Researcher: The binder, an antibody Fv, covers a patch of strands and acidic loops on Immunity protein 51 of a polymorphic toxin system from Chitinophagaceae.

The target is: MERLSLEKETVHLDYTREGIPESVKNFRPNVFRDGDMYHCILGCDGDTAVFGSGNSIEEALLEWDHAYQDKMKK

The starting Fv is: VH: EVQLVESGGGLVQPGGSLRLSCAASGFTLSFFIIHWVRQAPGKGLEWVASILARKSETYYADSVKGRFTISADTSKNTAYLQMNSLRAEDTAVYYCARAWGFYGFRGGSAIHYWGQGTLVTVSS VL: DIQMTQSPSSLSASVGDRVTITCRASQSISSKLAWYQQKPGKAPKLLIYSAYKRSSGVPSRFSGSRSGTDFTLTISSLQPEDFATYYCQQSDRNGLLVTFGQGTKVEIK

Predicted complex (target, then binder):
């Protein structure tokens, strides 16, 4: 099980802020910076993992939430 | 800093072989889709092949299937393009490129990080 | 397989002009479309992803739009640095299969 180097690039999110999707508040996926991008990741296994990416933290969280909702429908 | 550096281009005769390398730094290569994209002189961009090393998934353009092989060595954080049975129409600058986000990203896989390119010339 | 038909193949324009470039997908691709700018001797630069979202550092004069399978890149007021070749790009199979449009060369009039 391998992740990107999260320790030095990890974004610490204030889950009490407005605009955080409920799924993100519930599952607390990892968020990290990658160059000029952000990634939101839960899980280490490609089959069960959920990913979101964006130019901003907000975009990455929203994309993660969309991916989570899509996985739940299936 | 995310970087991709291609190497291994050069002059080769038709029917010959060449291996390109794409050294990645600033990210773990196996978690992202790596593309090879080529551009013949004066022509447009043509996708060649893609790899997602973590899942052992590869795809090829029809024009190169059976002749080219994309691979990765995760211990060296490097992707490769083995080009066999080269033809004059394979003459191009070859770019190594990384997808913008993780695979399966809703908006599709945009390609944000590009190497400088390496020239392959196939000529007698 | 999905084909991308980009038009026009070239155009001439003056600084300050509004420029529109179109790509048509042969089937629905949702918003899985990107636009690139390429200057001679340089690698392509991502301008637009997800059909309409600007990449980091891209000026607001660049915008993308979609109507069904037709996608448009618009430069609202052409600047001297915008003379370049532009490409659209779609992806399939979770990003592992990629198709570029043929390109549009934007030249000074």
């Amino acid at each position: 099980m391998e992740r990107l180097s999260l320790e030095k690039e990890t974004v610490h999110l204030d889950y009490t802020r407005e605009g955080i999707p409920e799924s993100v508040k519930n599952f607390r996926p990892n968020v990290f910076r990658d160059g000029d991008m952000y990634h939101c990741i839960l899980g280490c296994d490609g089959d069960t993992a959920v990913f979101g990416s964006g130019n901003s933290i907000e975009e990455a969280l929203l994309e993660w939430d969309h991916a989570y909702q899509d996985k739940m429908k299936k | 800093e995310v970087q991709l550096v291609e190497s291994g281009g050069g002059l080769v005769q038709p029917g010959g072989s060449l291996r390109l390398s794409c050294a990645a730094s600033g990210f773990t290569l196996s978690f992202f889709i790596i593309h090879w994209v080529r551009q013949a002189p004066g022509k447009g961009l043509e996708w060649v092949a893609s790899i997602l090393a973590r899942k052992s998934e590869t795809y090829y353009a029809d024009s190169v299937k059976g002749r080219f092989t994309i691979s990765a060595d995760t211990s060296k954080n490097t992707a490769y393009l083995q080009m066999n049975s080269l033809r004059a129409e394979d003459t191009a600058v070859y770019y190594c490129a990384r997808a913008w986000g993780f695979y399966g990203f809703r908006g599709g896989s945009a390609i944000h990080y590009w190497g400088q390119g390496t020239l392959v010339t196939v000529s007698s | 397989d999905i084909q991308m038909t980009q038009s026009p193949s070239s155009l001439s324009a003056s600084v300050g002009d509004r420029v529109t470039i179109t790509c048509r997908a042969s089937q629905s691709i949702s918003s899985k479309l990107a636009w690139y700018q390429q200057k001679p001797g340089k690698a392509p630069k991502l301008l637009i992803y997800s059909a309409y979202k600007r990449s980091s550092g891209v000026p607001s004069r660049f915008s993308g739009s979609r109507s069904g399978t037709d996608f448009t890149l618009t430069i609202s007021s052409l600047q001297p640095e915008d003379f370049a070749t532009y490409y659209c790009q779609q992806s399939d199979r979770n990003g592992l299969l990629v198709t570029f449009g043929q390109g549009t060369k934007v030249e000074i009039k």

Modeller: All structures and binding effects here are predictions, with no assay behind them. Numbering runs sequentially along each chain, and residues without a chain label belong to the target.

Researcher: Heavy-chain Gly26 has no steady contact, while heavy-chain Tyr113 hydrogen-bonds to Asp36 and the Asp34 backbone. Tell me if glycine 26 to tyrosine with tyrosine 113 to histidine compromises binding.

Modeller: Yes, predicted binding is compromised, and no reliable pose emerges. The shorter histidine might miss those bonds, but either mutation could be responsible.

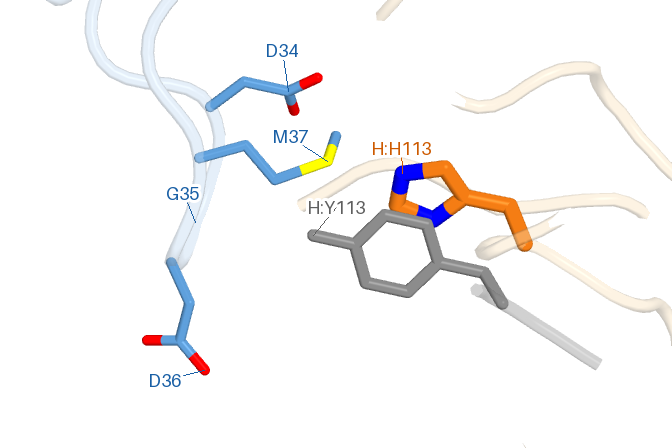
Heavy-chain tyrosine 113 to histidine near Asp34 and Asp36, with old side chains gray, new ones orange and target residues blue. Here and below, any dashes link polar atoms that lie close in one sampled model; the text counts only contacts that most of the models share.

Researcher: Heavy-chain Arg98 salt-bridges Asp34, and heavy-chain Tyr103 grazes Phe51. What's the outcome of heavy-chain glycine 26 to leucine, arginine 98 to serine and tyrosine 103 to phenylalanine?

Modeller: A predicted reduction, with the placement uncertain. Serine cannot supply the charge that pairs with Asp34, one plausible cause.

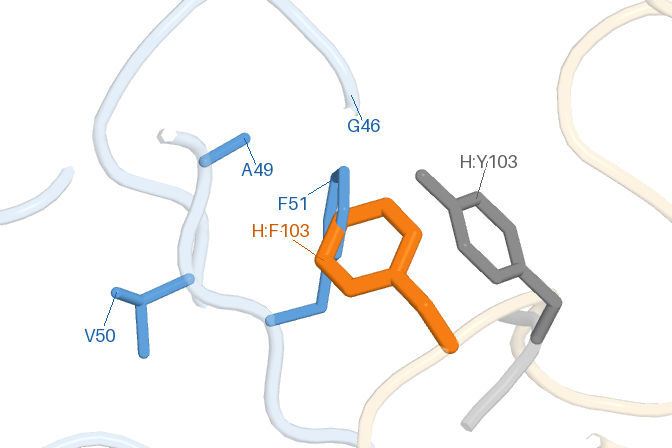
Heavy-chain tyrosine 103 to phenylalanine, overlaid on the parent pose near Gly46 and Phe51.

Researcher: Heavy-chain Phe102 rests against Leu4, His39, Ile41 and Phe51, and light-chain Ser56 brushes Asp36 and Asn55. Are heavy-chain phenylalanine 102 to tyrosine and tyrosine 103 to tryptophan, with light-chain serine 56 to methionine, expected to increase affinity?

Modeller: No; a decrease is expected, without a trustworthy pose. A hydroxyl may suit that largely hydrophobic site poorly.

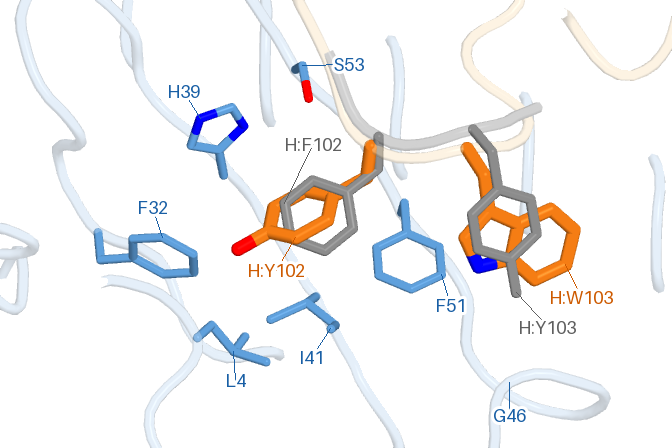
Heavy-chain phenylalanine 102 to tyrosine and tyrosine 103 to tryptophan near Leu4, Ile41 and Phe51.

Researcher: Heavy-chain Trp100 covers Met37, Ser53 and Gly54, heavy-chain His112 hydrogen-bonds to Asp36, and light-chain Ser55 grazes Asn55. Tell me if heavy-chain tryptophan 100 to methionine and histidine 112 to arginine, with light-chain serine 55 to glutamine, compromise binding.

Modeller: They don't; they strengthen predicted binding, and this becomes the parent sequence. The methionine keeps Met37, the arginine salt-bridges Asp36, and the glutamine hydrogen-bonds to Asp36 and Asn55. Better pairing around Asp36 probably outweighs a lost bridge from light-chain Lys53 to Glu63.

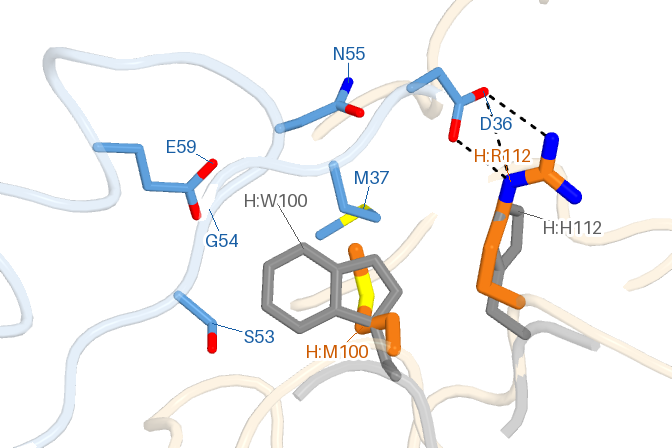
Heavy-chain tryptophan 100 to methionine and histidine 112 to arginine near Asp36 and Met37.

Researcher: Heavy-chain Phe105 lies against Ser53 and Glu63, while heavy-chain Gly108 has no lasting partner. What's the outcome of phenylalanine 105 to asparagine with glycine 108 to leucine?

Modeller: A large predicted improvement, and both carry forward. The asparagine meets Phe51 and hydrogen-bonds to Ser53, while the leucine adds hydrophobic contact with Met37. The pose shifts, bringing heavy-chain Arg54 to the Glu2 backbone, heavy-chain Lys55 to Asp45 and heavy-chain Phe102 to Leu6. The benefit may come from this whole rearrangement.

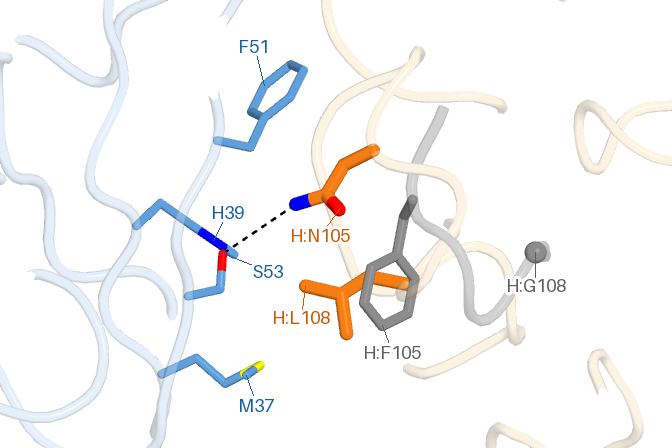
Heavy-chain phenylalanine 105 to asparagine and glycine 108 to leucine near Met37, Phe51 and Ser53, with the old binder overlaid on the new pose.

Researcher: Heavy-chain Tyr103 now contacts Leu4 and hydrogen-bonds to Asp45 and the Gly46 backbone. Heavy-chain Phe27 skims Leu6, and heavy-chain Gly104 skims Gly46 and Phe51. Are phenylalanine 27 to methionine, tyrosine 103 to histidine and glycine 104 to histidine expected to increase affinity?

Modeller: No; a steep decrease is expected, and the pose is unresolved. Histidine may lack the tyrosine's reach, and replacing the glycine could crowd the loop.

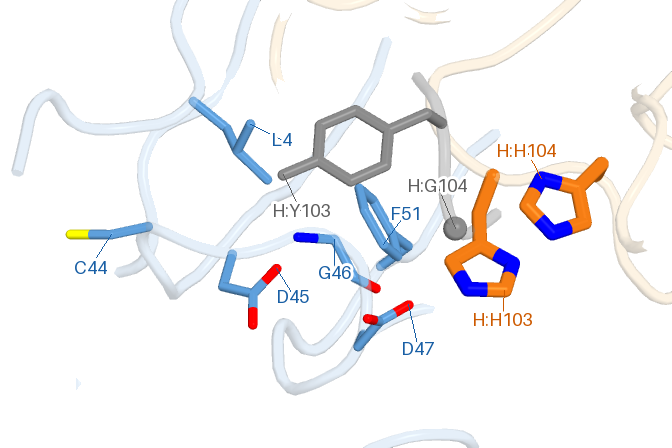
Heavy-chain tyrosine 103 and glycine 104 to histidine, overlaid on the parent pose near Asp45, Gly46 and Phe51.

Researcher: Heavy-chain Phe32 sits against Leu6, and heavy-chain Gly101 just reaches His39. Tell me if heavy-chain phenylalanine 27 to leucine, phenylalanine 32 to tryptophan and glycine 101 to leucine compromise binding.

Modeller: Yes, severely, in the prediction. The tryptophan meets the target's Phe32, Asp34 and His39, and heavy-chain Leu101 meets Ser53. But the pose moves and heavy-chain Phe102 loses Leu6 and His39, suggesting the added bulk displaces a better arrangement.

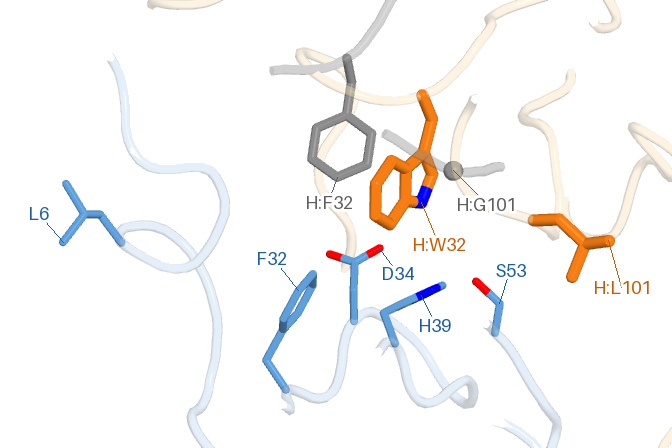
Heavy-chain phenylalanine 32 to tryptophan and glycine 101 to leucine near Leu6, His39 and Ser53.

Researcher: Heavy-chain Arg54 hydrogen-bonds to the Glu2 and Cys44 backbones, while heavy-chain Tyr113 now only skirts Asp34 to Asp36. What's the outcome of heavy-chain arginine 54 to lysine, glycine 104 to aspartate and tyrosine 113 to arginine?

Modeller: A large predicted reduction, with no dependable pose. Lysine may not span both backbones as arginine's broad tip does, and aspartate brings negative charge toward an acidic loop.

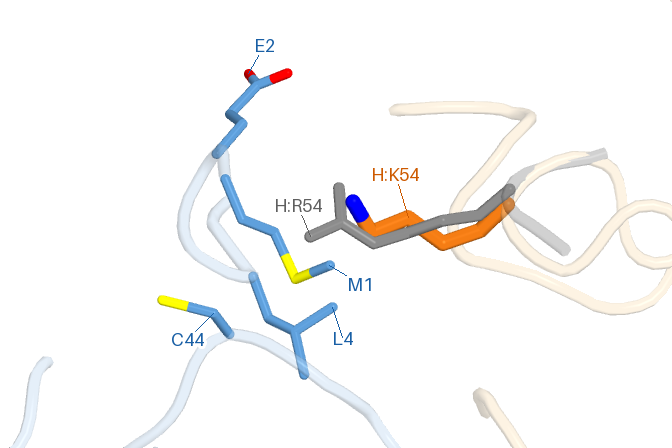
Heavy-chain arginine 54 to lysine, overlaid on the parent pose near Glu2 and Cys44.

Researcher: Heavy-chain Lys55 pairs with Asp45 and Asp47, and heavy-chain Arg112 with Asp36. Are heavy-chain lysine 55 to tyrosine, tyrosine 103 to leucine and arginine 112 to leucine expected to increase affinity?

Modeller: No; a sharp decrease is expected. The new tyrosine bonds to the Gly46 backbone, and the leucines at 103 and 112 meet Phe51 and Met37 respectively. That seems poor compensation for the lost salt bridges and heavy-chain Tyr103's hydrogen bonds.

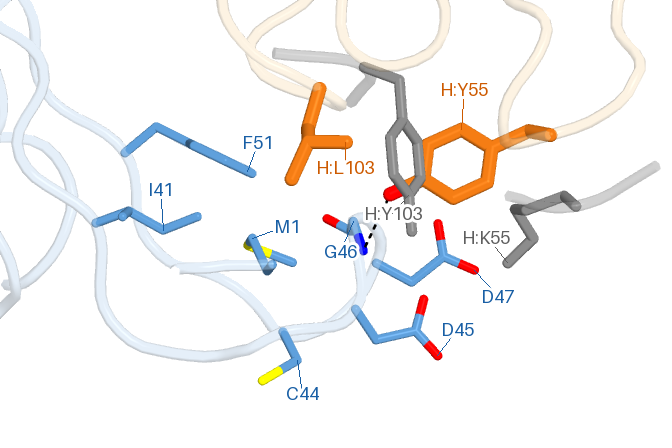
Heavy-chain tyrosine 103 to leucine and lysine 55 to tyrosine near Asp45, Asp47 and Phe51.

Researcher: Heavy-chain Phe31 covers Glu2, Leu4 and Ser5, heavy-chain Leu108 contacts Met37, and light-chain Ser56 hydrogen-bonds to Asp36. Tell me if heavy-chain phenylalanine 31 to isoleucine and leucine 108 to isoleucine, with light-chain serine 56 to lysine, compromise binding.

Modeller: Yes, predicted binding suffers greatly. Heavy-chain Ile31 only brushes Leu4 and Leu6, heavy-chain Ile108 trades Met37 for Ser53, and the lysine forms no bridge to Asp36. Links to Cys44 and Asp45 also disappear, so the damage may be spread widely.

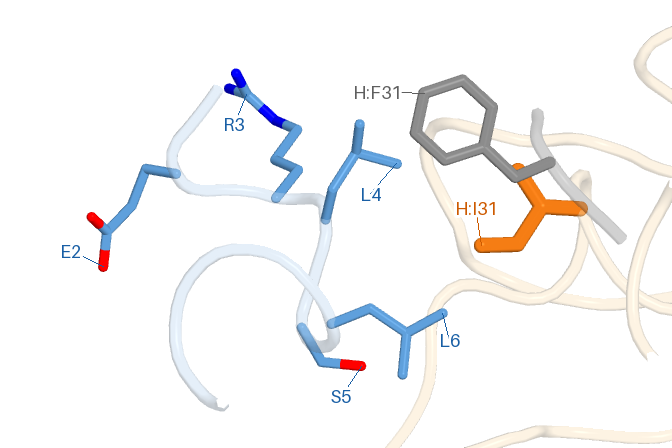
Heavy-chain phenylalanine 31 to isoleucine near Glu2, Leu4 and Leu6.

Researcher: Heavy-chain Phe102 now reaches Ser5 and Leu6 besides its original partners. What's the outcome of heavy-chain phenylalanine 32 to glycine, glycine 101 to arginine and phenylalanine 102 to tyrosine?

Modeller: A large predicted reduction, leaving the placement in doubt. Glycine removes a ring from Leu6, and tyrosine again puts a hydroxyl at the hydrophobic site, though neither effect is isolated.

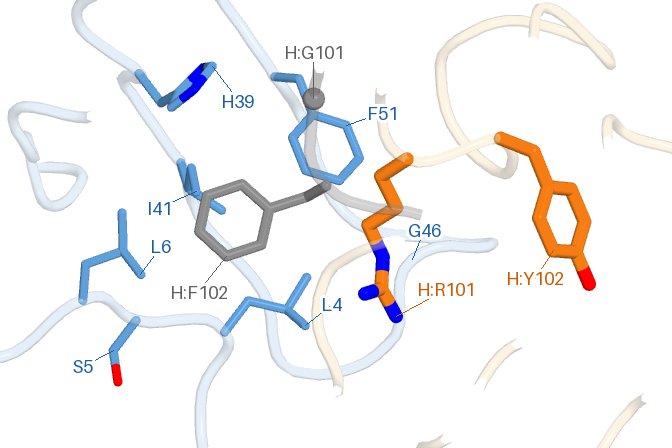
Heavy-chain phenylalanine 102 to tyrosine and glycine 101 to arginine, overlaid on the parent pose near Leu4, His39 and Phe51.

Researcher: Heavy-chain Gly107 has no stable contact. Is heavy-chain glycine 107 to lysine, with phenylalanine 102 to proline at that hydrophobic site, expected to increase affinity?

Modeller: No; a major decrease is expected. The lysine salt-bridges Glu63, but proline keeps only His39 and Phe51, and heavy-chain Tyr103 loses its Gly46 bond. Proline probably underfills the site and constrains the loop.

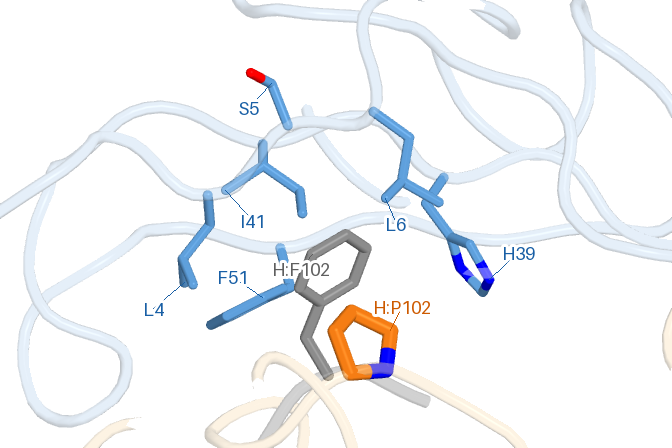
Heavy-chain phenylalanine 102 to proline near Leu4, His39, Ile41 and Phe51.

Researcher: Heavy-chain Thr28 lightly touches Ser5 and Leu6. Tell me if heavy-chain phenylalanine 27 to arginine, threonine 28 to alanine and tyrosine 103 to histidine compromise binding.

Modeller: Yes, heavily, by prediction. In a shifted pose, the alanine grazes Leu4, the histidine has no steady partner, and the arginine approaches the like-charged Lys8. Repulsion may compound the loss of the tyrosine's contacts.

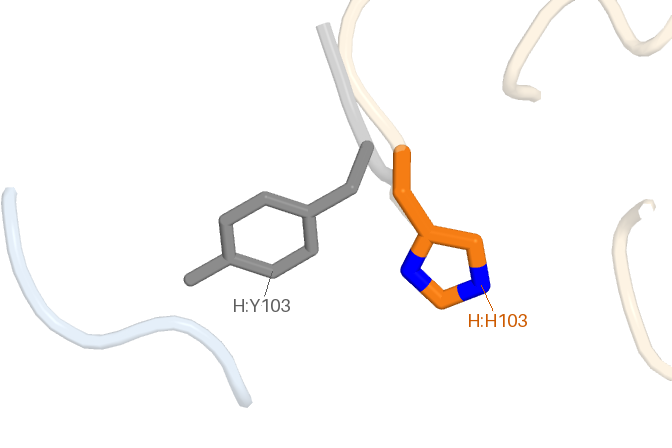
Heavy-chain tyrosine 103 to histidine, with the old binder overlaid on the new pose and no target residue close enough to draw.

Researcher: Heavy-chain Phe31 still covers Glu2, Leu4 and Ser5, while heavy-chain Leu52 and Gly107 lack steady partners. What's the outcome of phenylalanine 31 to valine, leucine 52 to asparagine and glycine 107 to lysine?

Modeller: A predicted improvement, giving a new parent sequence. The valine skims Leu4, Ser5 and Leu6, the lysine scarcely reaches Glu63, and the asparagine has no lasting contact. These contacts don't explain the gain, but the ring at heavy-chain 31 appears dispensable.

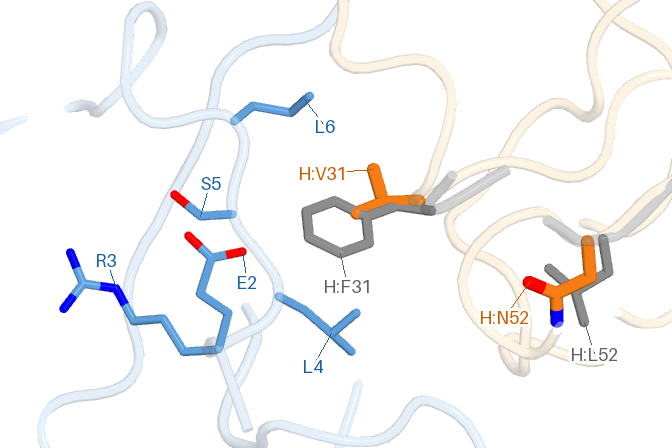
Heavy-chain phenylalanine 31 to valine and leucine 52 to asparagine, with Glu2 through Leu6 drawn.

Researcher: Heavy-chain Phe27 and Phe32 remain by Leu6, and heavy-chain Tyr103 holds Leu4 and Gly46. Are phenylalanine 27 to arginine, phenylalanine 32 to valine and tyrosine 103 to histidine expected to increase affinity?

Modeller: No; a large decrease is expected. The pose shifts, the arginine meets the target's Phe32 and Asp34, and the valine and histidine find no steady partners. Heavy-chain Arg54 loses its backbone bonds too, suggesting the replaced rings help position the binder.

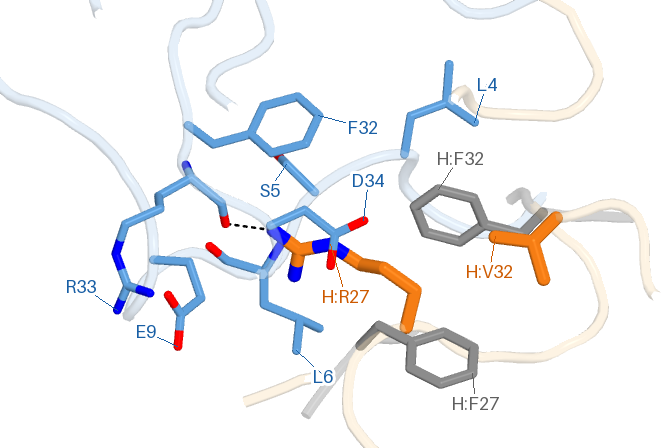
Heavy-chain phenylalanine 27 to arginine and phenylalanine 32 to valine near the target's Leu6, Phe32 and Asp34.

Researcher: Heavy-chain Met100 and Leu108 both contact Met37, and heavy-chain Val31 skims Leu4 through Leu6. Tell me if valine 31 to isoleucine, methionine 100 to phenylalanine and leucine 108 to glutamate compromise binding.

Modeller: Yes, predicted binding falls steeply. The phenylalanine covers Met37, Ser53 and Gly54, but the isoleucine only grazes Leu4 and the glutamate finds no partner. Trading a hydrophobic contact for negative charge plausibly hurts on this acidic surface.

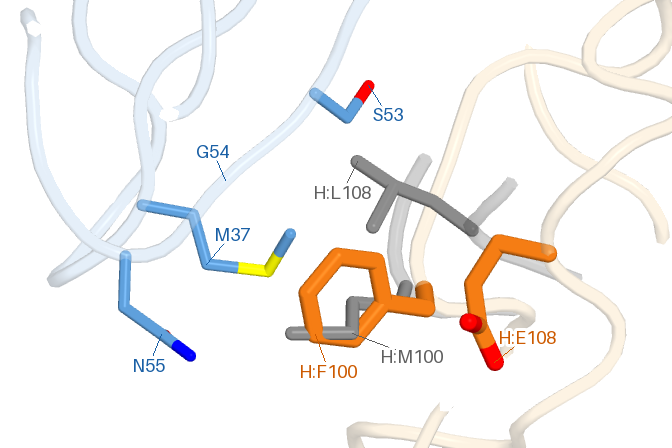
Heavy-chain methionine 100 to phenylalanine and leucine 108 to glutamate near Met37 and Ser53, with the old binder overlaid on the new pose.

Researcher: Which candidate is best overall?

Modeller: The parent sequence that gained heavy-chain Val31, Asn52 and Lys107. Its predicted binding is far better than the starting design's, with a confidently modelled interface.

Its sequence is: VH: EVQLVESGGGLVQPGGSLRLSCAASGFTLSVFIIHWVRQAPGKGLEWVASINARKSETYYADSVKGRFTISADTSKNTAYLQMNSLRAEDTAVYYCARAMGFYGNRKLSAIRYWGQGTLVTVSS VL: DIQMTQSPSSLSASVGDRVTITCRASQSISSKLAWYQQKPGKAPKLLIYSAYKRQSGVPSRFSGSRSGTDFTLTISSLQPEDFATYYCQQSDRNGLLVTFGQGTKVEIK

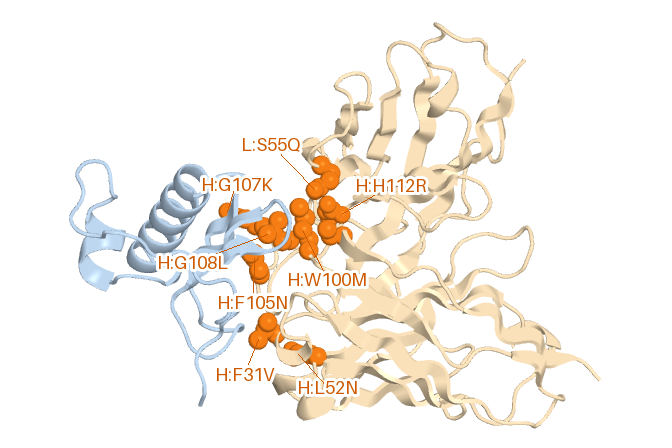
The final complex, with the target pale blue, the binder pale orange and side chains differing from the start as orange spheres.

Researcher: What does this target want from a binder?

Modeller: The predictions favor a hydrophobic center bordered by positive charge. On the heavy chain, Phe102 fills the site around the target's Leu4, Leu6, His39, Ile41 and Phe51, with heavy-chain Phe32 against Leu6 and heavy-chain Tyr103 holding Leu4 and Gly46. Aliphatic heavy-chain Met100 and Leu108 cover Met37, and the compact heavy-chain Asn105 fits beside Phe51.

Around them, heavy-chain Arg98 pairs with Asp34, heavy-chain Arg112 and light-chain Gln55 with Asp36, and heavy-chain Lys55 with Asp45 and Asp47. Heavy-chain Arg54 bonds to the Glu2 and Cys44 backbones.

The predictions discourage removing those charges, replacing the rings at heavy-chain 32, 102 and 103, enlarging heavy-chain glycines 101 and 104, or adding acidic side chains. Since every candidate combines mutations, these preferences remain inferences.